Engineer: Which surface of the target, a NifB/NifX family molybdenum-iron cluster-binding protein from Sporomusaceae, does this antibody Fv cover?

Target: MGQRVAVASSDGEQIDLHFGQAYQFYIYDLDDSGYSLVEVRKAAGLLTHNADEIARKTAVLQDCDALFAAKIGLGAIKQLAGQKIRIFETPFAMKAVLSKVVEKNILGGKG

Starting design: VH: EVQLVESGGGLVQPGGSLRLSCAASGFTISNSFIHWVRQAPGKGLEWVASIDTFFDLTSYADSVKGRFTISADTSKNTAYLQMNSLRAEDTAVYYCARAGVPPGNIIREGNKPYWGQGTLVTVSS VL: DIQMTQSPSSLSASVGDRVTITCRASQSIYNDLAWYQQKPGSAPSLLIYSTSTLRSGVPSRFSGSRSGTDFTLTISSLQPEDFATYYCQQEFNYPRWTFGQGTKVEIK

Modelled complex:
């Protein structure tokens, strides 16, 4: 029913971090009525130079249904798609993006 | 084949308005990033505005914010740039371009941005 | 905004010469840089994306490289059809594209 999403953001207002350089993720729970912050999940020191490093960084998001970042490299895309995490490159205000996700039911039901 | 065709350019007085069109063929604009980029005579390229038609979100260069509005009409497969309060420094060839696709799980994988041929806007008394 | 400082602004070269054009980003943009060629009266045409990947159909005499925040476009043996203006463009801060000022390549 609800979904959990990760947002790569430096300030909780803009989706401004590239996944490979993201040192934190804002974690939100979404439902039909809106979204609410769960935590700011730290990822400092997690690198993406090779497949093992990418796997370790993406494991931070294993409970998430989607990732929103300003940009995402191909290695990370492949790893996250294998974890069934939907990927959005959305370099916009976090509120604007998440409001559209809820309004348009972008993530839908489980399927 | 993918094409973008700009139209609507012309001569306009300072303070005037003009609407540019960017007609797409060979793809649908409903899940696209569409951009306007301008080039003043003898000058370099300057990004003007973008629309993410999937999220219906827009961005503007500071030089045009409040004066220009980018939009898209998916039923006509056309993007628009509404230019108000035009100034002499807005004189340029205006290009529209498609750069990548913002899908849920697909990242742009080296697809060439498609550029239109440009339309000239001259702002002069 | 990410500033792209391109040099030189113009150069003159002979057919067969090796030509290098540089572009410096004001911050790290990783490999997210494209090179465009523009001929008079035409729209820009993509040559290289992701620093060093040639677009299909681009001759192998074109190459791109990076050292930190410095990016280089190289034409190994200049041909008559290569007279144009070249622009770098950062691909990192989408959708807020920024371009280098351009380098005009002229025949000597």
């Amino acid at each position: 029913m609800g979904q959990r999403v990760a947002v790569a953001s430096s300030d909780g207002e803009q989706i401004d971090l590239h996944f490979g350089q993201a040192y934190q993720f804002y974690i939100y729970d979404l439902d039909d009525s809106g979204y609410s912050l769960v935590e700011v999940r730290k990822a400092a020191g997690l690198l993406t130079h090779n497949a093992d490093e990418i796997a370790r960084k993406t494991a931070v998001l294993q409970d998430c249904d989607a990732l929103f970042a300003a940009k995402i490299g191909l290695g990370a895309i492949k790893q996250l798609a294998g974890q069934k995490i939907r990927i959005f490159e959305t370099p916009f205000a976090m509120k604007a993006v998440l409001s559209k996700v809820v309004e348009k039911n972008i993530l839908g039901g489980k399927g | 084949e993918v094409q973008l065709v700009e139209s609507g350019g012309g001569l306009v007085q300072p303070g005037g308005s003009l609407r540019l069109s960017c007609a797409a063929s060979g793809f649908t604009i409903s899940n696209s990033f569409i951009h306007w980029v301008r080039q003043a005579p003898g000058k370099g390229l300057e990004w003007v505005a973008s629309i993410d038609t999937f999220f219906d979100l827009t961005s503007y260069a500071d030089s045009v914010k409040g004066r220009f509005t980018i939009s898209a009409d998916t039923s006509k497969n056309t993007a628009y740039l509404q230019m108000n309060s035009l100034r002499a420094e807005d004189t340029a060839v205006y290009y529209c371009a498609r750069a990548g696709v913002p899908p849920g799980n697909i990242i742009r994988e080296g697809n060439k941005p498609y550029w239109g041929q440009g339309t000239l806007v001259t702002v002069s008394s | 905004d990410i500033q792209m400082t391109q040099s030189p602004s113009s150069l003159s070269a002979s057919v067969g010469d090796r030509v290098t054009i540089t572009c410096r980003a004001s911050q790290s943009i990783y490999n997210d840089l494209a090179w465009y060629q523009q001929k008079p009266g035409s729209a820009p045409s993509l040559l290289i994306y992701s620093t060093s990947t040639l677009r299909s159909g681009v001759p192998s005499r074109f190459s791109g490289s990076r050292s930190g925040t410095d990016f280089t476009l190289t034409i190994s043996s200049l041909q008559p059809e290569d007279f144009a203006t070249y622009y770098c463009q950062q691909e990192f801060n989408y959708p807020r594209w920024t371009f280098g000022q351009g380098t005009k390549v002229e025949i000597k």

Analyst: It covers a strand around Phe88, the loop carrying Pro91 and Phe92, and neighbouring helices, with His18, Gln21 and Lys71 under the light chain. Structures and binding outcomes here are all predicted rather than measured. Numbering is sequential along each chain, and the starting design is our first baseline.

Engineer: Is heavy-chain I107Y expected to keep, gain or lose binding?

Analyst: Likely to keep it. In CDR-H3, Ile107 rests against the target's Ile77, whereas tyrosine only grazes Leu74 and Ile77. Light-chain Asp32 gains a salt bridge to the target's Lys71, and light-chain Tyr94 settles against its Pro91, perhaps compensating. The baseline stays.

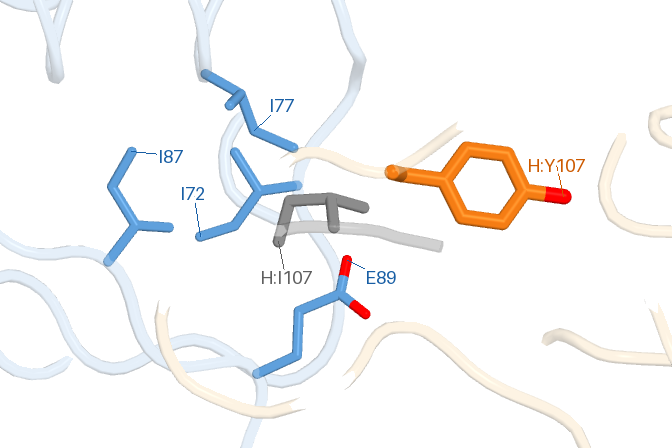
Heavy-chain I107Y, old side chain gray and new orange, with target Ile72, Ile77, Ile87 and Glu89 in blue. These views use one predicted model apiece and draw its polar contacts as dashes; the discussion ignores those that don't recur across predictions.

Engineer: True or false: heavy-chain F33I/P103W would cost some binding.

Analyst: True, a large loss is predicted. Phe33 in CDR-H1 lies against the target's Phe92, and Pro103 in CDR-H3 brushes its Ile87. The variant cannot be placed reliably, so either the missing aromatic ring or the bulky tryptophan could be responsible.

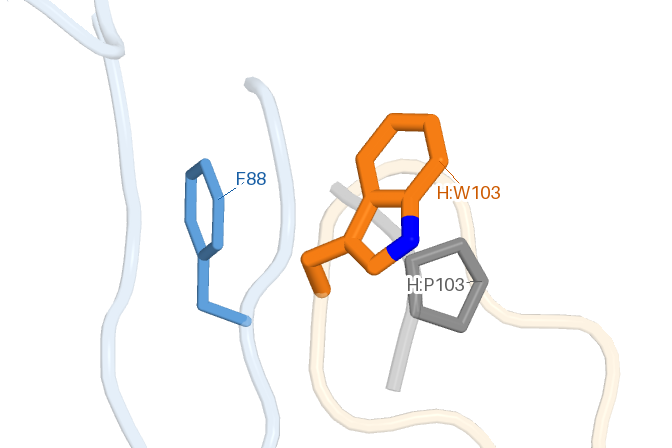
Heavy-chain P103W beside target Phe88.

Engineer: Choose one label for heavy-chain F55H: beneficial, detrimental or neutral.

Analyst: Detrimental, and strongly so in the prediction. Phe55 in CDR-H2 nestles among the target's Phe88, Thr90, Val97, Val101 and Ile106. With histidine, no convincing complex emerges. A smaller, more polar ring probably suits this greasy patch poorly.

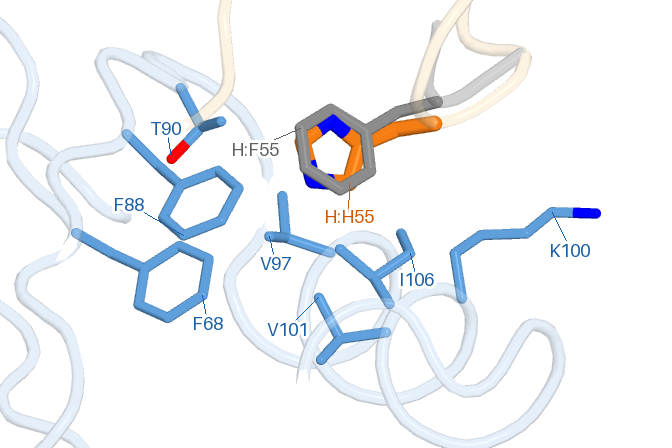
Heavy-chain F55H among target Phe68, Phe88, Thr90, Val97, Val101 and Ile106.

Engineer: Rate heavy-chain N105G: helps, hurts or neutral?

Analyst: Neutral, as modelled. Asn105 in CDR-H3 leans on the target's Arg86, while glycine instead makes a backbone hydrogen bond with its Ile87. The side chain appears dispensable, but the baseline is unchanged.

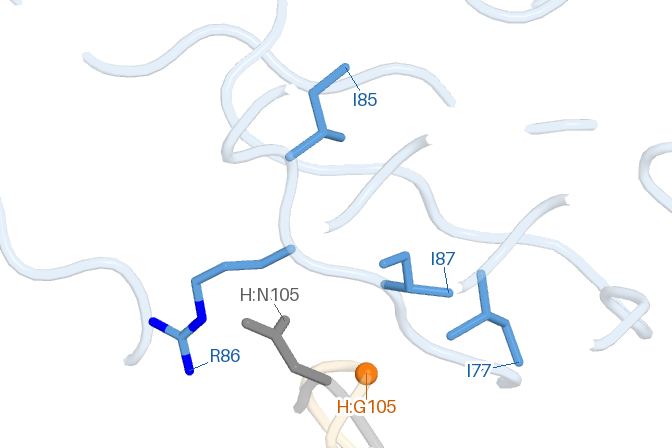
Heavy-chain N105G near target Ile85, Arg86 and Ile87.

Engineer: Rate heavy-chain F33A/F54W as a modification to binding.

Analyst: Very harmful, most likely. Phe33 meets the target's Phe92, and Phe54 in CDR-H2 meets its Ile106. Shrinking one and enlarging the other leaves no dependable arrangement. Both trials replacing Phe33 fare badly, but neither isolates it.

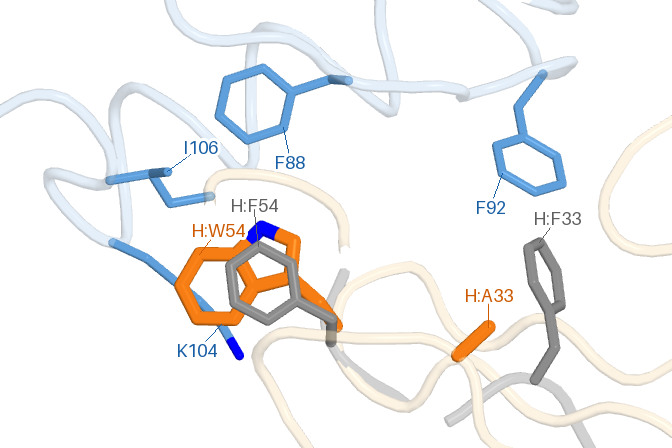
Heavy-chain F33A/F54W with target Phe88, Phe92, Lys104 and Ile106.

Engineer: Should light-chain Y30G/F92Y keep, gain or lose binding?

Analyst: It is expected to keep it. Tyr30 in CDR-L1 touches and hydrogen-bonds to the target's Gln21, which glycine hardly reaches. In CDR-L3, position 92 trades packing on the target's His18 for a hydrogen bond to Gln21, and the Asp32 salt bridge to target Lys71 appears again. One tyrosine may stand in for the other. Neither mutation is carried forward.

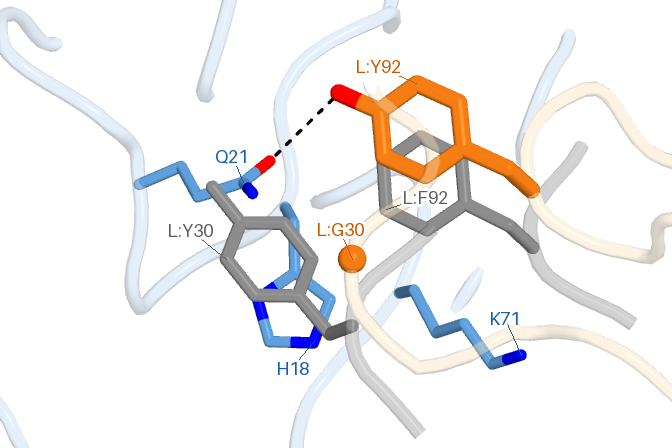
Light-chain Y30G/F92Y near target His18, Gln21 and Lys71.

Engineer: True or false: heavy-chain N105G/I107V would weaken binding.

Analyst: False; predicted binding is retained. Gly105 gives up the target's Arg86 and just skims its Ile87, while the shorter Val107 loses its Ile77. Neither original contact seems essential, and the baseline stands.

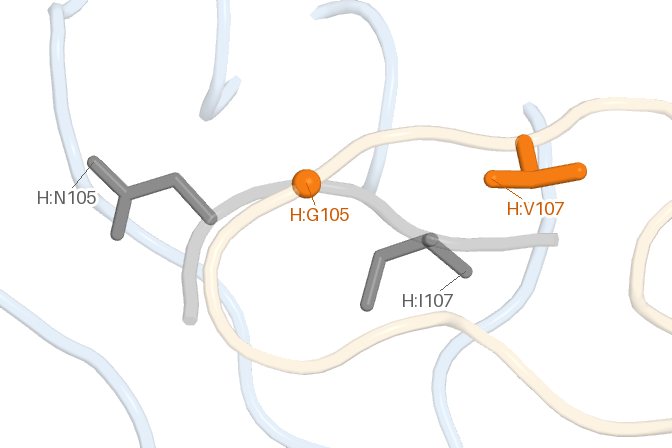
Heavy-chain N105G/I107V, with the old binder laid onto the new pose and no target residue close enough to draw.

Engineer: Is heavy-chain D52E/L57G beneficial, detrimental or neutral?

Analyst: Severely detrimental, by prediction. Both sit in CDR-H2, Asp52 against the target's Phe92 and Leu57 across its Phe92, Ala96 and Val97. The variant finds no trustworthy fit. Glycine removes hydrophobic cover and glutamate extends a charge near a nonpolar surface, so either could matter.

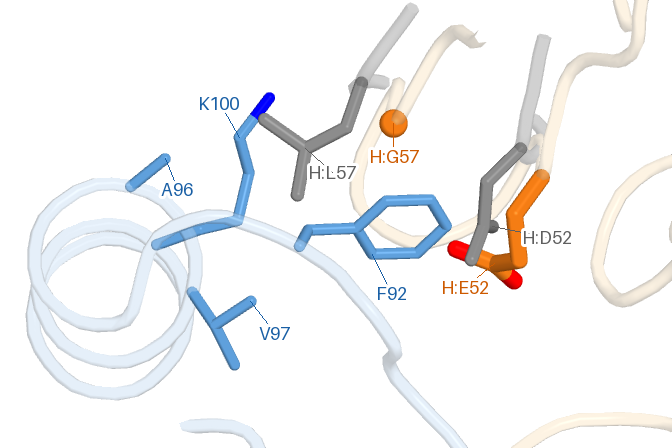
Heavy-chain D52E/L57G with target Phe92, Ala96, Val97 and Lys100.

Engineer: Heavy-chain D56F with light-chain P95M: helps, hurts or neutral?

Analyst: It is predicted to hurt badly. Asp56 in CDR-H2 only brushes the target's Lys100, while Pro95 in CDR-L3 sits against its Pro91. The new complex is too uncertain to read. Losing an acid near lysine or a loop-stiffening proline might explain it.

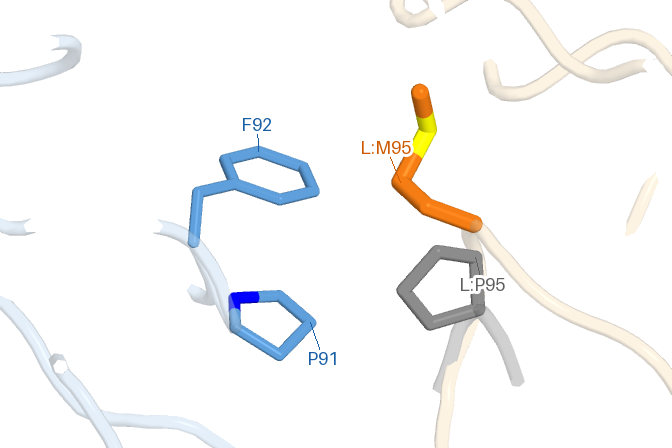
Light-chain P95M beside target Pro91 and Phe92.

Engineer: How do you rate heavy-chain P103K with light-chain Y94L?

Analyst: Beneficial, most likely. Where Pro103 hardly touches the target's Ile87, lysine lies along its Phe88 and hydrogen-bonds to its Glu89 backbone. Lysine suits such a spot, having a greasy stem and a polar tip. In CDR-L3, Leu94 packs against the target's Pro91, which tyrosine only skims, and light-chain Asp32 forms its salt bridge with Lys71. The credit cannot be divided, and both mutations enter the baseline.

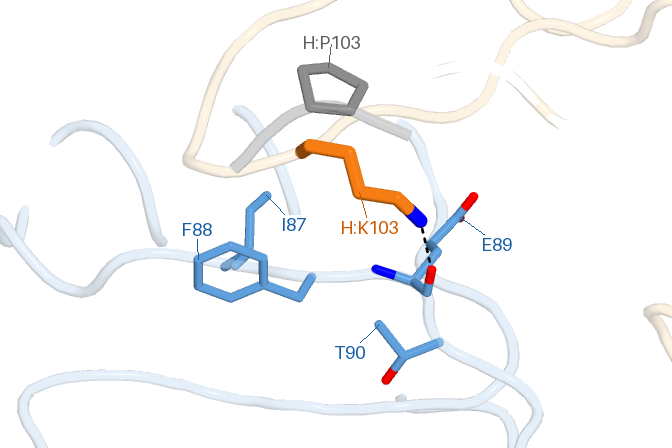
Heavy-chain P103K along target Ile87, Phe88, Glu89 and Thr90.

Engineer: Does light-chain P95Y keep, gain or lose binding?

Analyst: Likely to lose a great deal. Tyrosine touches the target's Pro91 and Phe92 just as proline does, but heavy-chain Val101, Lys103 and Gly104 lose their hold on target Glu89, Phe88 and Ile87, respectively. The compact proline may let both chains seat together.

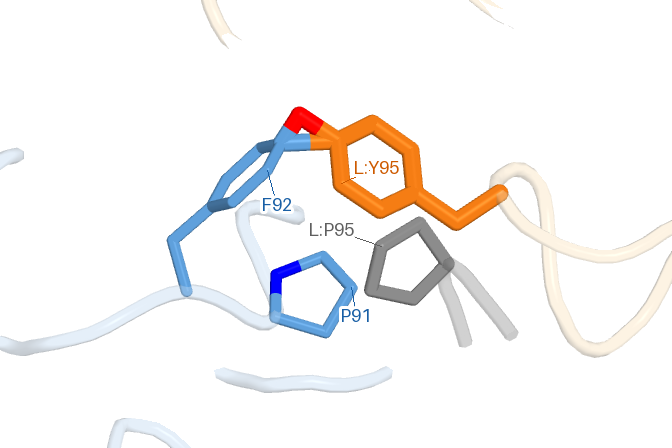
Light-chain P95Y against target Pro91 and Phe92.

Engineer: True or false: heavy-chain L57I with light-chain P95I would cost binding.

Analyst: True, a loss is expected. Ile57 keeps leucine's contacts with the target's Phe92, Ala96 and Lys100 and adds Val97. Ile95 keeps the target's Phe92 but misses Pro91, and heavy-chain Val101 and Ile107 slip off target Glu89 and Ile77. Replacing proline is the likelier cause, given P95Y, though this pair cannot prove it.

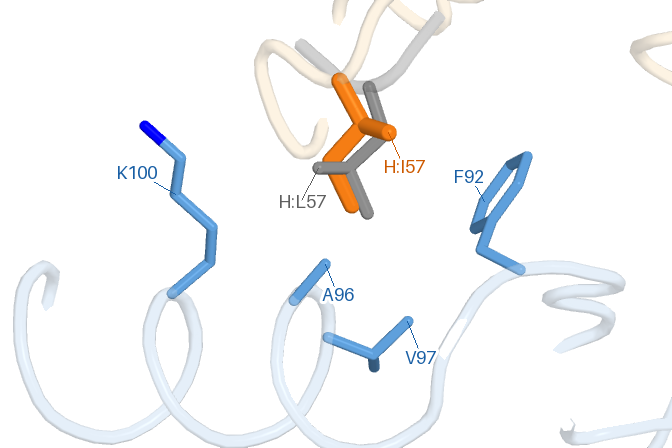
Heavy-chain L57I with target Phe92, Ala96, Val97 and Lys100.

Engineer: Label heavy-chain G104P with light-chain Y30F: beneficial, detrimental or neutral.

Analyst: Neutral, in the prediction. Proline, which lacks an amide hydrogen, gives up Gly104's backbone bond with the target's Ile87 and meets its Leu74 instead. Phe30 rests on the target's Gln21 as tyrosine does. Heavy-chain Lys103 leaves target Phe88 for a hydrogen bond to the Ile72 backbone and a salt bridge with Glu89. With other CDR-H3 contacts also shifting, gains and losses seem to cancel, and the baseline holds.

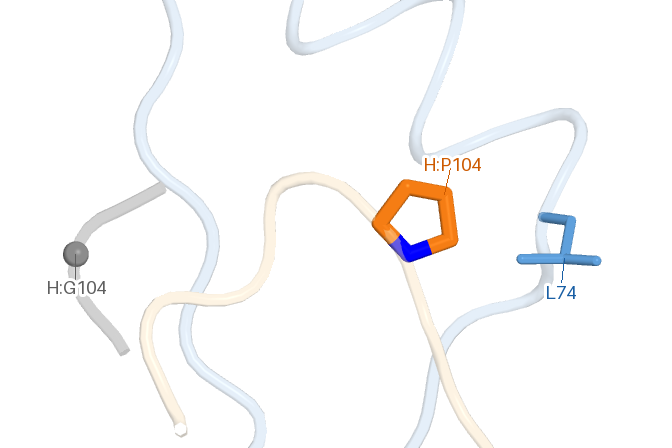
Heavy-chain G104P near target Leu74, with the old binder laid onto the new pose.

Engineer: Rate heavy-chain P102V: helps, hurts or neutral?

Analyst: Helps, as computed. Pro102 in CDR-H3 simply rests on the target's Glu89. Valine packs against Ile77, Ile87 and Glu89 and hydrogen-bonds through its backbone to Glu89. Its free amide and liking for extended conformations plausibly suit pairing with a strand. Heavy-chain Lys103 gains a hydrogen bond to target Thr90, and Arg108 reaches the Ile72 backbone and forms a salt bridge with Glu89. Some packing goes, including heavy-chain Phe33 on target Phe92, but P102V joins the baseline.

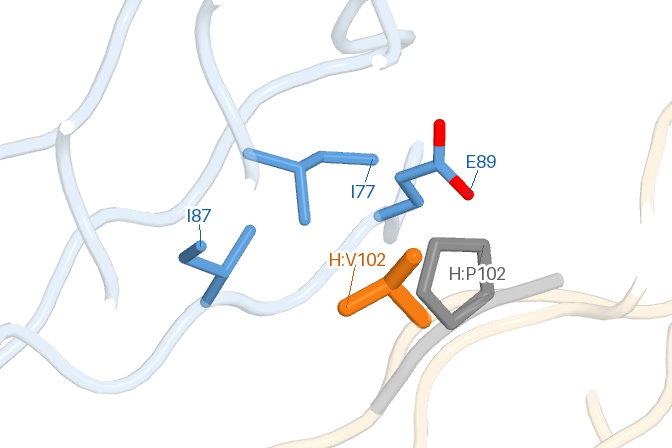
Heavy-chain P102V against target Ile77, Ile87 and Glu89.

Engineer: Rate heavy-chain G104D/E109P as a modification to binding.

Analyst: Neutral, most likely. Asp104 keeps glycine's backbone bond with the target's Ile87, adds a salt bridge to its Arg86 and touches Phe88. Position 109, also in CDR-H3, has no lasting contact either way. New hydrogen bonds appear from heavy-chain Asp52 and Asn105, but Lys103 loses target Thr90, and Arg108 loses Ile72 and Glu89. That looks like an even trade, so the baseline remains.

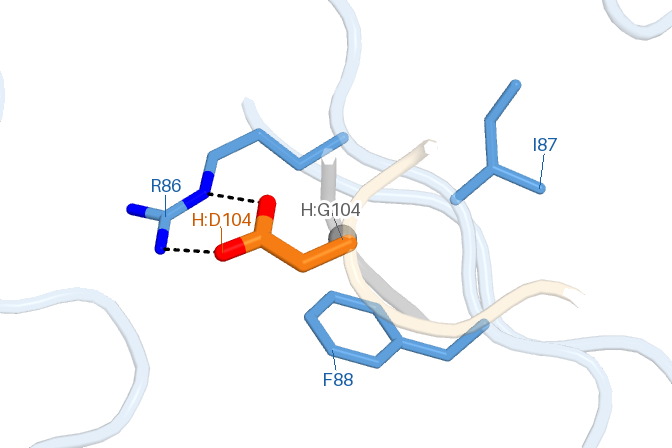
Heavy-chain G104D beside target Arg86, Ile87 and Phe88.

Engineer: Is light-chain E91L expected to keep, gain or lose binding?

Analyst: Likely to lose binding. Glu91 in CDR-L3 forms a salt bridge with the target's Lys71, while leucine finds no stable partner. Heavy-chain Arg108 now lies close to that lysine, and light-chain Asp32 loses its hydrogen bond to target His18. Despite some added packing elsewhere, the acid seems needed to balance these positive charges.

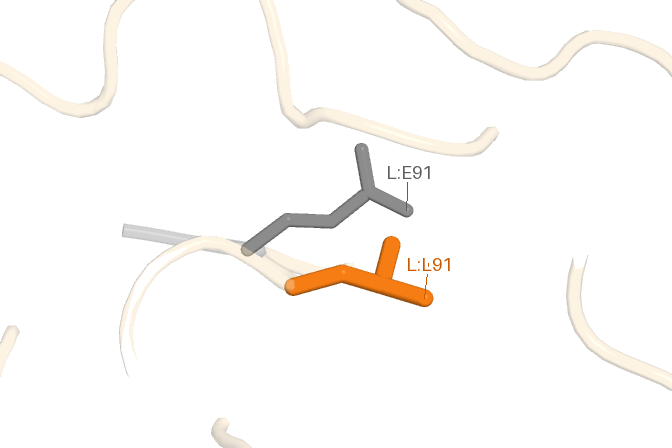
Light-chain E91L, with the old binder laid onto the new pose and no target residue close enough to draw.

Engineer: Which design comes out best overall?

Analyst: The one carrying heavy-chain P102V/P103K and light-chain Y94L. It is predicted to bind far better than the start, with a confidently modelled interface.

Final design: VH: EVQLVESGGGLVQPGGSLRLSCAASGFTISNSFIHWVRQAPGKGLEWVASIDTFFDLTSYADSVKGRFTISADTSKNTAYLQMNSLRAEDTAVYYCARAGVVKGNIIREGNKPYWGQGTLVTVSS VL: DIQMTQSPSSLSASVGDRVTITCRASQSIYNDLAWYQQKPGSAPSLLIYSTSTLRSGVPSRFSGSRSGTDFTLTISSLQPEDFATYYCQQEFNLPRWTFGQGTKVEIK

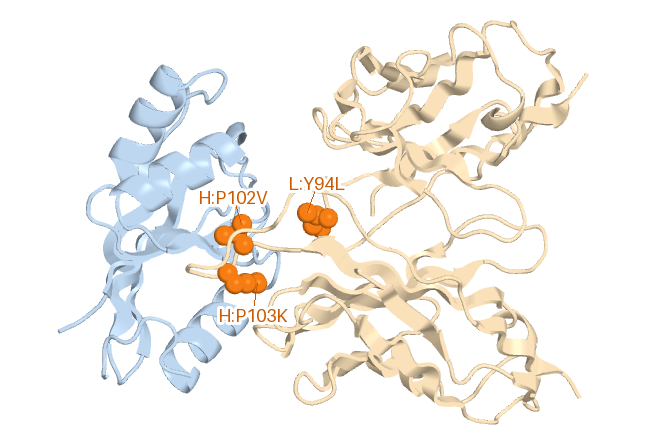
The whole final complex, target pale blue and binder pale orange, with side chains that differ from the start as orange spheres.

Engineer: What does this target want from a binder?

Analyst: The predictions favor hydrophobic cover from CDR-H2, especially Phe55 in the patch around target Phe88, Val97 and Val101, flanked by Phe54 and Leu57. Along the target's strand, they favor heavy-chain Val102 for packing and backbone pairing, with Lys103 and Arg108 offering polar contacts around Glu89. In the light chain, they favor Leu94 and Pro95 against target Pro91, and the acids Glu91 and Asp32 facing Lys71.

Heavy-chain positions 104, 105 and 107 and light-chain position 30 appear tolerant of the changes tried. The predictions argue against histidine at heavy-chain 55, replacing light-chain Pro95 or removing the charge of light-chain Glu91. Heavy-chain Phe33, Asp52, Phe54, Asp56 and Leu57 also warrant caution, though that evidence comes only from paired mutations.